Scientist: The target is a DUF6843 domain-containing protein from Bacteroidota, possibly just one domain of it: MRTTLIFLSLLFIMIGCSTGGEQEVLVVPKNFKGYVLVIFDQKNGQPIRYMGKKRVYEIPANGILKTQFKVNNGWRDLTEYYVNEISPENMLPSFVEAEKIPKGKTVGFMGETGTVKKNSKSTERVEFSEFYIGARSDIEKAKNLVEKLDIANL

The starting design is a 65-residue minibinder: MIREFQVGDSVVEVDEDSGEIVVPSVDGVPPSIKAHRKARKAVAEHYGVDPDSREFKFTKLRLRR

The two are predicted to dock like this:
Amino acid sequence: MRTTLIFLSLLFIMIGCSTGGEQEVLVVPKNFKGYVLVIFDQKNGQPIRYMGKKRVYEIPANGILKTQFKVNNGWRDLTEYYVNEISPENMLPSFVEAEKIPKGKTVGFMGETGTVKKNSKSTERVEFSEFYIGARSDIEKAKNLVEKLDIANL
Amino acid sequence: MIREFQVGDSVVEVDEDSGEIVVPSVDGVPPSIKAHRKARKAVAEHYGVDPDSREFKFTKLRLRR
Repeated sequence: MRTTLIFLSLLFIMIGCSTGGEQEVLVVPKNFKGYVLVIFDQKNGQPIRYMGKKRVYEIPANGILKTQFKVNNGWRDLTEYYVNEISPENMLPSFVEAEKIPKGKTVGFMGETGTVKKNSKSTERVEFSEFYIGARSDIEKAKNLVEKLDIANL
Repeated sequence: MIREFQVGDSVVEVDEDSGEIVVPSVDGVPPSIKAHRKARKAVAEHYGVDPDSREFKFTKLRLRR
């Protein structure tokens, strides 16, 4: 009995480490275009919100969300992007590979999920995800803008 | 196993078991997405993976060890 419980606990841990990520829903304000940064594991960030089993990120007008969610590692389906409110009519097409974005179409585009240390001597980490909303040219412009941000001090 | 890569002025850490890539800040230079992108591209090139692939973006490196 106890050996079985230990085995089940180890199996649960391994399943947790190898389990896919959670599905994501990202909601931006009307007429939003540009970059979205989600900064994870922020005590004073936006409270965790789910729609069923999907994480919901409600993006502020400046595109920078500090959230209480932990970073979302692992395999998952494409992020769902909505303008204004979650409904089929407000959904944008979702892309991960830049060369597949149709010319002239406004889309949701996933950038990278990353981890940086706060400084060379710290064990403290800042974990983030990049997303972009717009046509291809809007996305390229926003990617250049986001490169200048100081992630550790947002 | 932690593997270290020199990328410009930064030493990038890769945990080959988990696939985690960590980019430290350089003293006096705040951490940046530009530095992170450069590091991820260098790591992807080393392991022979497409840095723009869905697999690389969603899952950590598990392909070649």

What does the site look like?

Colleague: Every structure and binding outcome here is a computed prediction, with nothing measured experimentally. The binder's third strand pairs with the target backbone at T115 and K117. Its first helix sets I33 among target L37, F128, V146 and I151, while binder R37 forms salt bridges with target E130 and E147. Its second helix lies against target W75, V96 and M110.

Scientist: What happens with P31L, in the loop before the first helix, and F58Q, in the second helix?

Colleague: Predicted binding is stronger, so this becomes the incumbent, the design that further changes build on. L31 still touches target V116 and trades contact with A152 for a backbone hydrogen bond with I151, plausibly because leucine has the amide hydrogen that proline lacks. Q58 gives up the ring's contacts with target W75 and V96 but hydrogen-bonds with R76. Either change could be responsible.

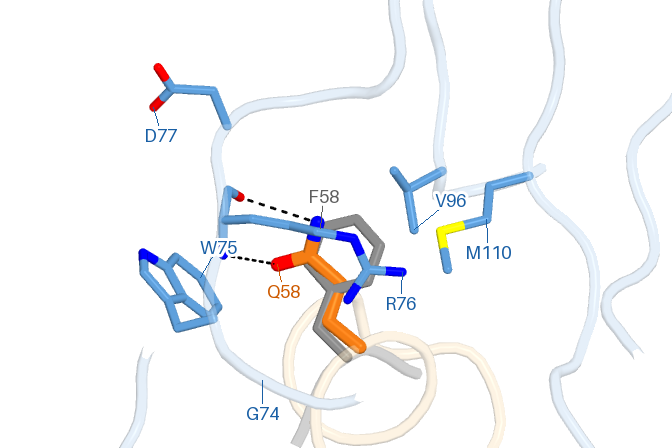
F58Q, with the old side chain gray, the new one orange, and target residues including W75, R76 and M110 blue. Only one of the repeated predictions is pictured each time, with dashes for its possible hydrogen bonds; the text goes by what most predictions agree on, which may be fewer bonds.

Scientist: And P24S in the third strand, with K57R in the second helix?

Colleague: They are predicted to improve binding greatly, and both are carried forward. S24 stays against target K117, adding contact with N119 and a hydrogen bond to the S120 backbone. R57 keeps lysine's hydrogen bonds to the target backbone at V96 and M110, now lies along M110, G111 and E112, and gains a backbone bond with T113. Arginine's broad, hydrogen-donating tip suits exposed carbonyls, though the credit can't be divided.

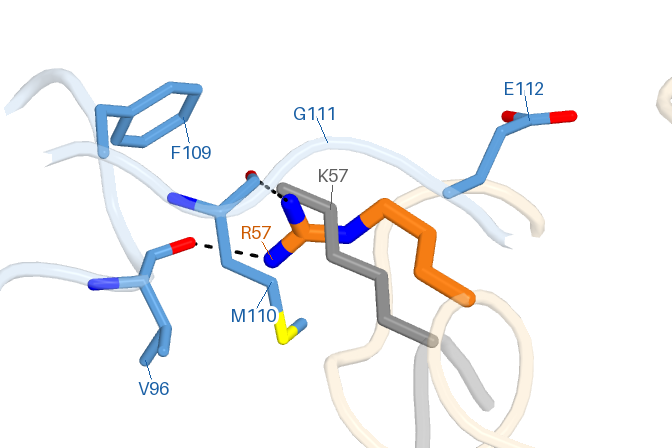
K57R beside target V96, M110, G111 and E112.

Scientist: What about the neighboring changes R57F and Q58R?

Colleague: Predicted binding is far weaker, and the incumbent stays. F57 touches only target E112, losing the hydrogen bonds with V96, M110 and T113. R58 keeps contact with target M110 but lacks glutamine's bonds with R76. Removing polar links at two adjacent positions probably loosens this helix's hold.

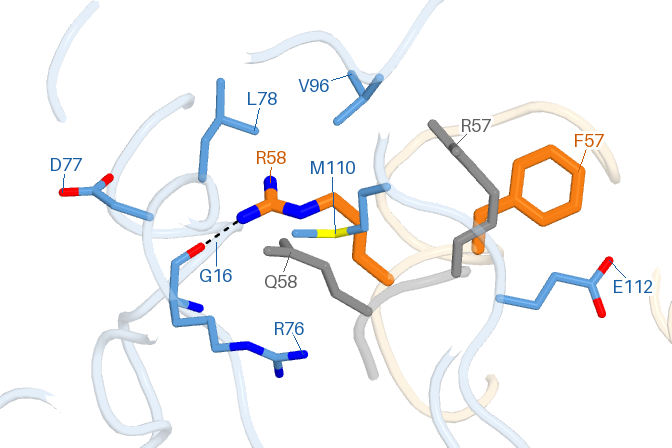
R57F and Q58R with target R76, V96, M110 and E112.

Scientist: How do R54V and R57H fare, both in the second helix?

Colleague: The pair is predicted to impair binding and is dropped. V54 fits against target W75, L78, V96 and M110 but loses arginine's hydrogen bond to the R76 backbone. H57 bonds to the backbone of target G111 in place of V96, M110 and T113. Histidine may be too short to reproduce arginine's network.

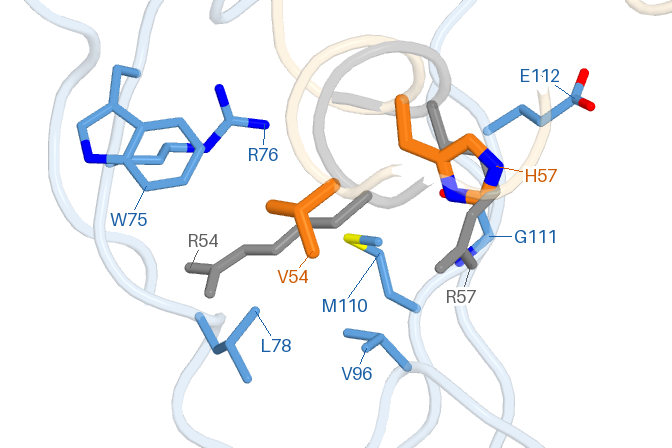
R54V and R57H among target W75, L78, V96, M110 and G111.

Scientist: Suppose we take I33Y in the first helix and T59Y in the tail loop.

Colleague: Predicted binding is about the same, so neither is adopted. Y33 leaves target L37, reaches F128 and hydrogen-bonds to E130. Y59 adds target N73 to its contact with G74, while binder Q58 loses its backbone bond to target R76. The gains and losses may simply cancel.

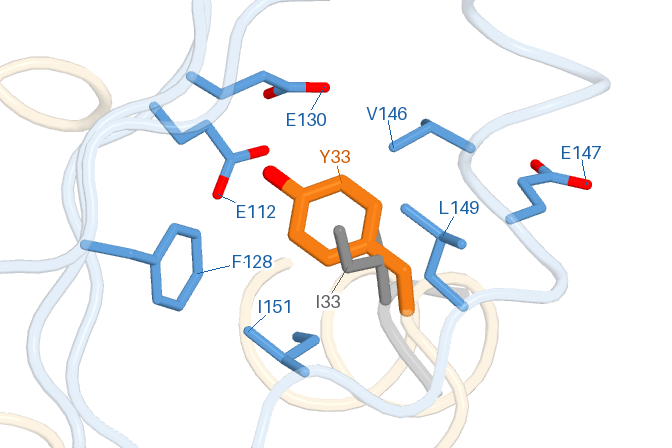
I33Y near target F128, E130, V146 and I151.

Scientist: What comes of S25A in the third strand, together with R57Q?

Colleague: Weaker predicted binding, leaving the incumbent in place. Alanine has no hydroxyl, so serine's hydrogen bond to the backbone of target K118 disappears. Q57 retains target E112 and the backbone bond with T113, but no longer reaches V96 or M110. Either loss could matter.

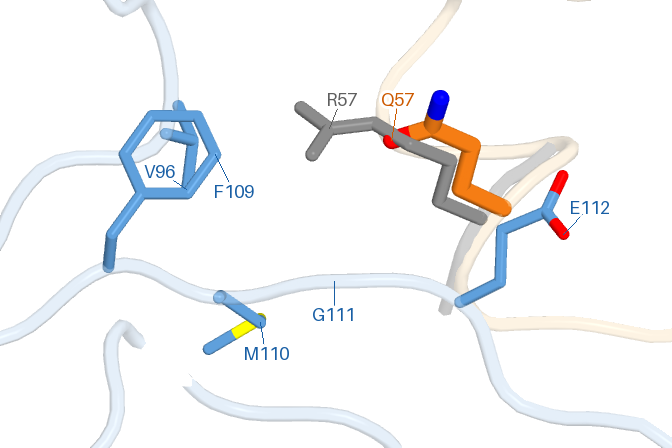
R57Q alongside target V96, M110 and E112.

Scientist: And V22S, also in the third strand, with R57F?

Colleague: Binding is predicted to be much weaker, and both are discarded. S22 keeps target T115 but loses K117, and the salt bridge from binder E20 to target R125 goes too. F57 again touches only target E112. Both trials with this phenylalanine fare badly, suggesting that a ring cannot replace a hydrogen-bond donor here, although each includes another change.

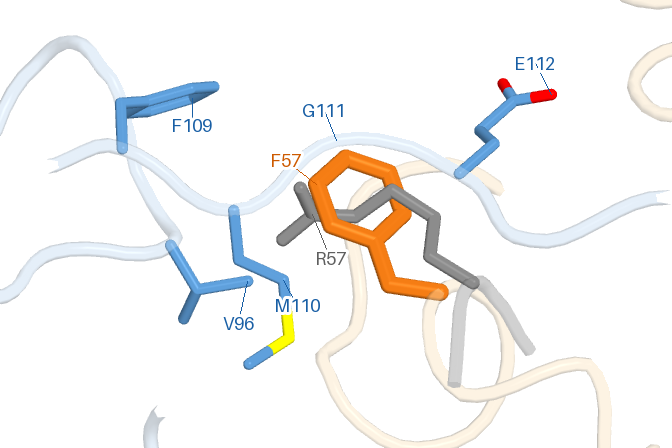
R57F with target V96, M110, G111 and E112.

Scientist: What do the loop changes P30S and T59G do?

Colleague: They strengthen predicted binding and give a new incumbent. Where proline rests against target D150, S30 offers a hydrogen bond, a natural match of hydroxyl and carboxylate. G59 loses threonine's contact with target G74 and only grazes N73 and T113, while binder Q58 settles against target G74. Glycine's flexibility might allow that adjustment, but the trial doesn't separate the two changes.

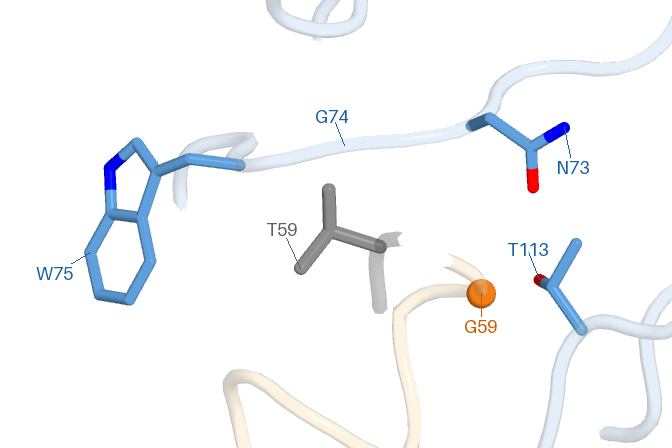
T59G near target N73, G74, W75 and T113.

Scientist: How about S25H with G59S?

Colleague: Predicted binding weakens, so the incumbent holds. H25 only skims target residues K117 to S120, as serine does in the incumbent. S59 actually gains a hydrogen bond to target N73 and contact with T113. These contacts don't explain the decline.

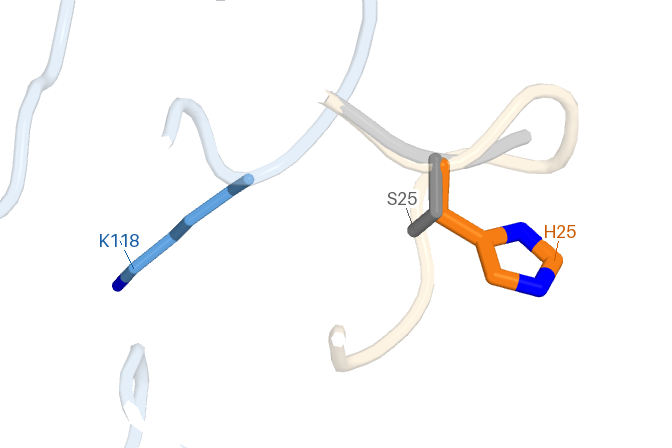
S25H beside target K118.

Scientist: What follows from I21Q and V22Y, side by side in the third strand?

Colleague: They are predicted to impair binding severely, and neither is kept. I21 only brushes target T115, whereas V22 sits against T115 and K117. Neither replacement makes a lasting contact, and the binder shifts, losing the links from its E20 to target R125 and its L31 to target I151. Isoleucine and valine are beta-branched and favor strands, so replacing them may disturb the pairing with the target.

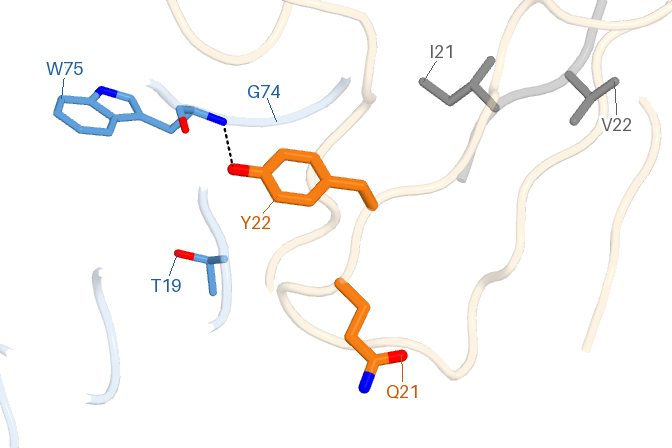
I21Q and V22Y, with the old binder laid onto the new pose and target T19, G74 and W75 drawn.

Scientist: And V22N combined with R54Q?

Colleague: Predicted binding falls well below the incumbent's, so the pair is rejected. N22 hydrogen-bonds to target R125 but abandons T115 and K117. Q54 keeps the bond to the target R76 backbone while losing W75 and L78. Serine, tyrosine and asparagine at binder position 22 all lose the contact with target K117 and accompany large setbacks. That points to valine's compact nonpolar fit, though none is tested alone.

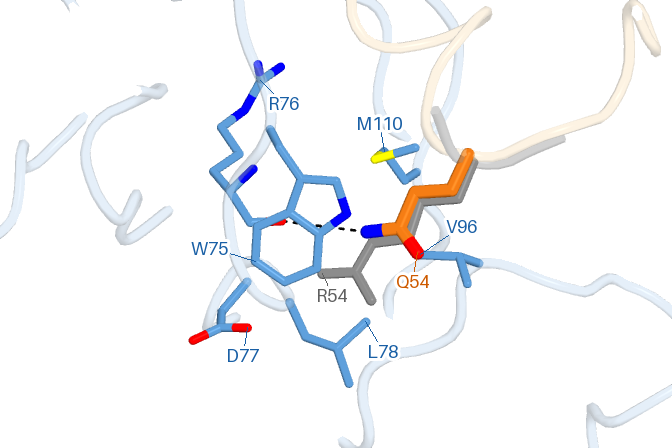
R54Q among target W75, R76, L78, V96 and M110.

Scientist: What about R37H in the first helix and K60N in the tail?

Colleague: Predicted binding is essentially unchanged, and the incumbent remains. H37 touches and hydrogen-bonds to target E130, but loses arginine's salt bridges with E130 and E147 and its bonds to Y132 and the K143 backbone. N60 touches target N73 as lysine does. New contacts elsewhere, such as binder S32 against target K148, may compensate. An elaborate charged network need not be indispensable.

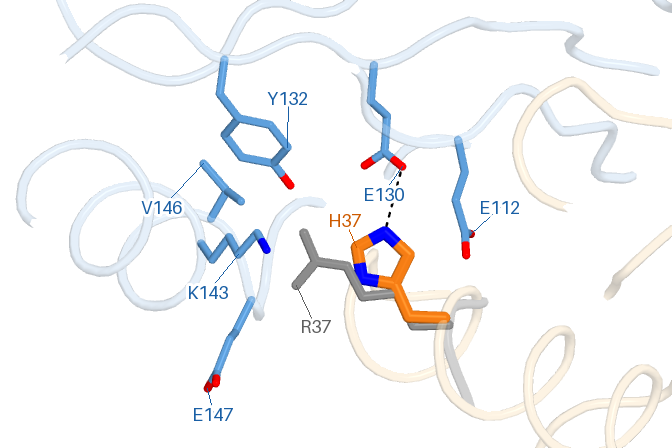
R37H with target E130, Y132, K143 and E147.

Scientist: How does the charge reversal R54E do, along with R62P in the tail?

Colleague: It comes out about level in predicted binding, so neither change is retained. E54 still rests on target V96 and M110, without W75, L78 or the bond to the R76 backbone. P62 loses only a glancing contact with target W75. Meanwhile binder S25 bonds to the target K118 backbone, and binder R40 leans on target E112. Position 54 apparently doesn't require a positive charge.

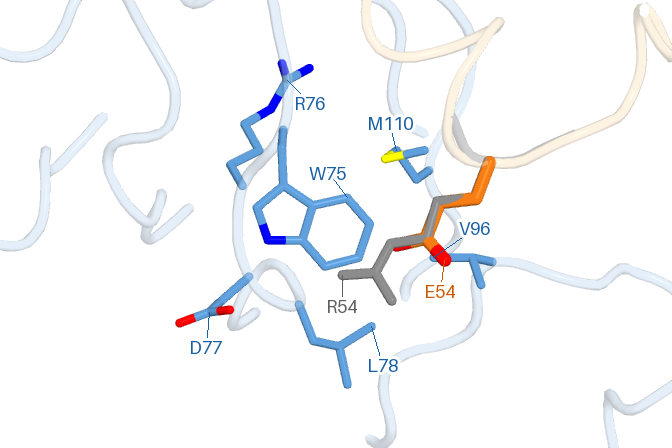
R54E near target W75, R76, V96 and M110.

Scientist: And D27S, in the loop after the third strand, with Q58R?

Colleague: Predicted binding is stronger, and this becomes the incumbent. Neither aspartate nor serine at 27 holds any target residue consistently. R58 lies against target W75, gives up glutamine's hydrogen bonds with G74 and R76, and puts a positive charge near R76. Binder R57 gains contact with target G111, while binder R54 loses target W75 and L78. The contacts offer no clear reason for the gain. It does suggest that R57F was the bigger liability in its earlier pairing with Q58R.

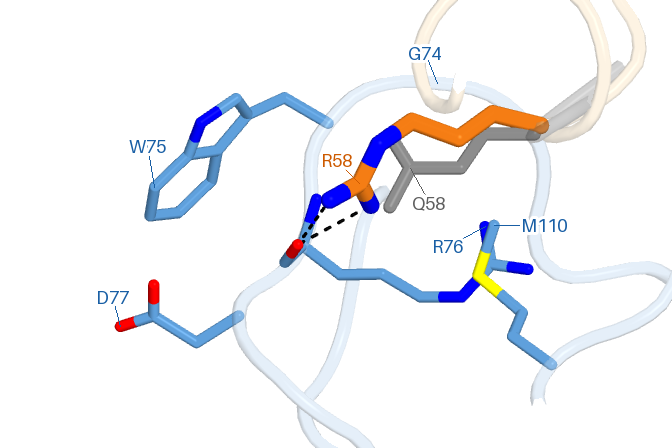
Q58R beside target G74, W75, R76 and M110.

Scientist: What if L31P and R57K restore two starting residues?

Colleague: That is predicted to impair binding, so leucine and arginine stay. P31 still touches target V116 but loses its backbone hydrogen bonds with D150 and I151, consistent with proline's missing amide hydrogen. K57 preserves arginine's hydrogen bonds yet no longer nestles against target M110. Binder S24 also loses target N119 and S120, and new contacts from binder S30 seem insufficient to compensate.

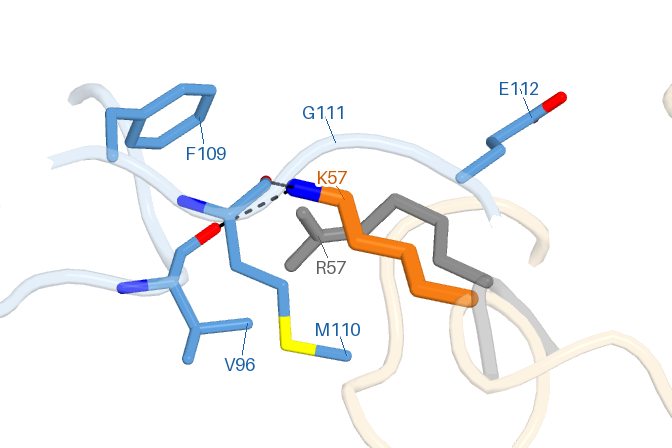
R57K with target V96, M110, G111 and E112.

Scientist: What do two acidic changes, L31D and R58E, bring?

Colleague: Much weaker predicted binding, and the incumbent stands. D31 loses target V116 and the backbone bonds with D150 and I151, only skirting E147 and L149. A carboxylate is probably a poor match for a nonpolar spot flanked by acidic target residues. E58 keeps target W75 and adds M110, so the contacts point more toward position 31, without proving it.

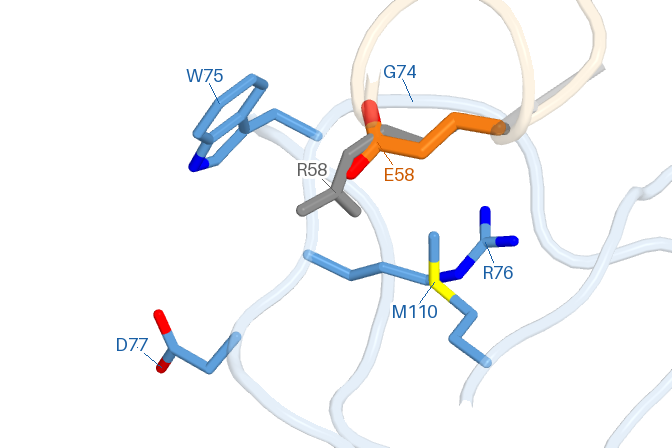
R58E near target W75, R76 and M110.

Scientist: Which design is best overall?

Colleague: The incumbent, which differs from the start by P24S, D27S, P30S, P31L, K57R, F58R and T59G. Its predicted binding is far stronger than the starting design's, and its interface is modelled with confidence. Its sequence is: MIREFQVGDSVVEVDEDSGEIVVSSVSGVSLSIKAHRKARKAVAEHYGVDPDSREFRRGKLRLRR

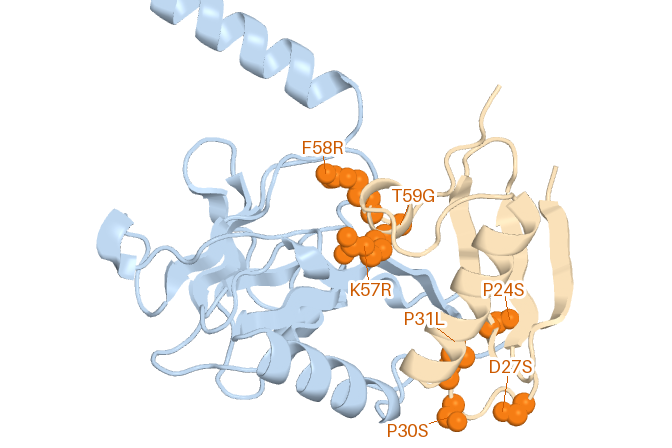
The whole final complex, with the target pale blue, the binder pale orange, and side chains that differ from the start as orange spheres.

Scientist: So what does this target want from a binder?

Colleague: The predictions favor three anchors, with the caution that every trial pairs two changes. One is a strand running along target T115 and K117, with a compact, nonpolar valine at binder position 22 and small, hydrogen-bonding serines at 24 and 25. Another is leucine at binder position 31, covering target V116 with its backbone free to bond to I151. Nearby, they favor serine at binder position 30 and a sizable hydrophobic side chain at 33 against target V146 and I151. The third is arginine at binder position 57, long enough to bond to the target backbone at V96 and M110 while lying along M110 to E112.

There seems to be more latitude at binder positions 37, 54, 60 and 62. The best design also has S27, R58 and G59, though their individual contributions are unclear. The predictions argue against polar or bulky replacements for V22, proline or aspartate at 31, and shorter or aromatic side chains at 57.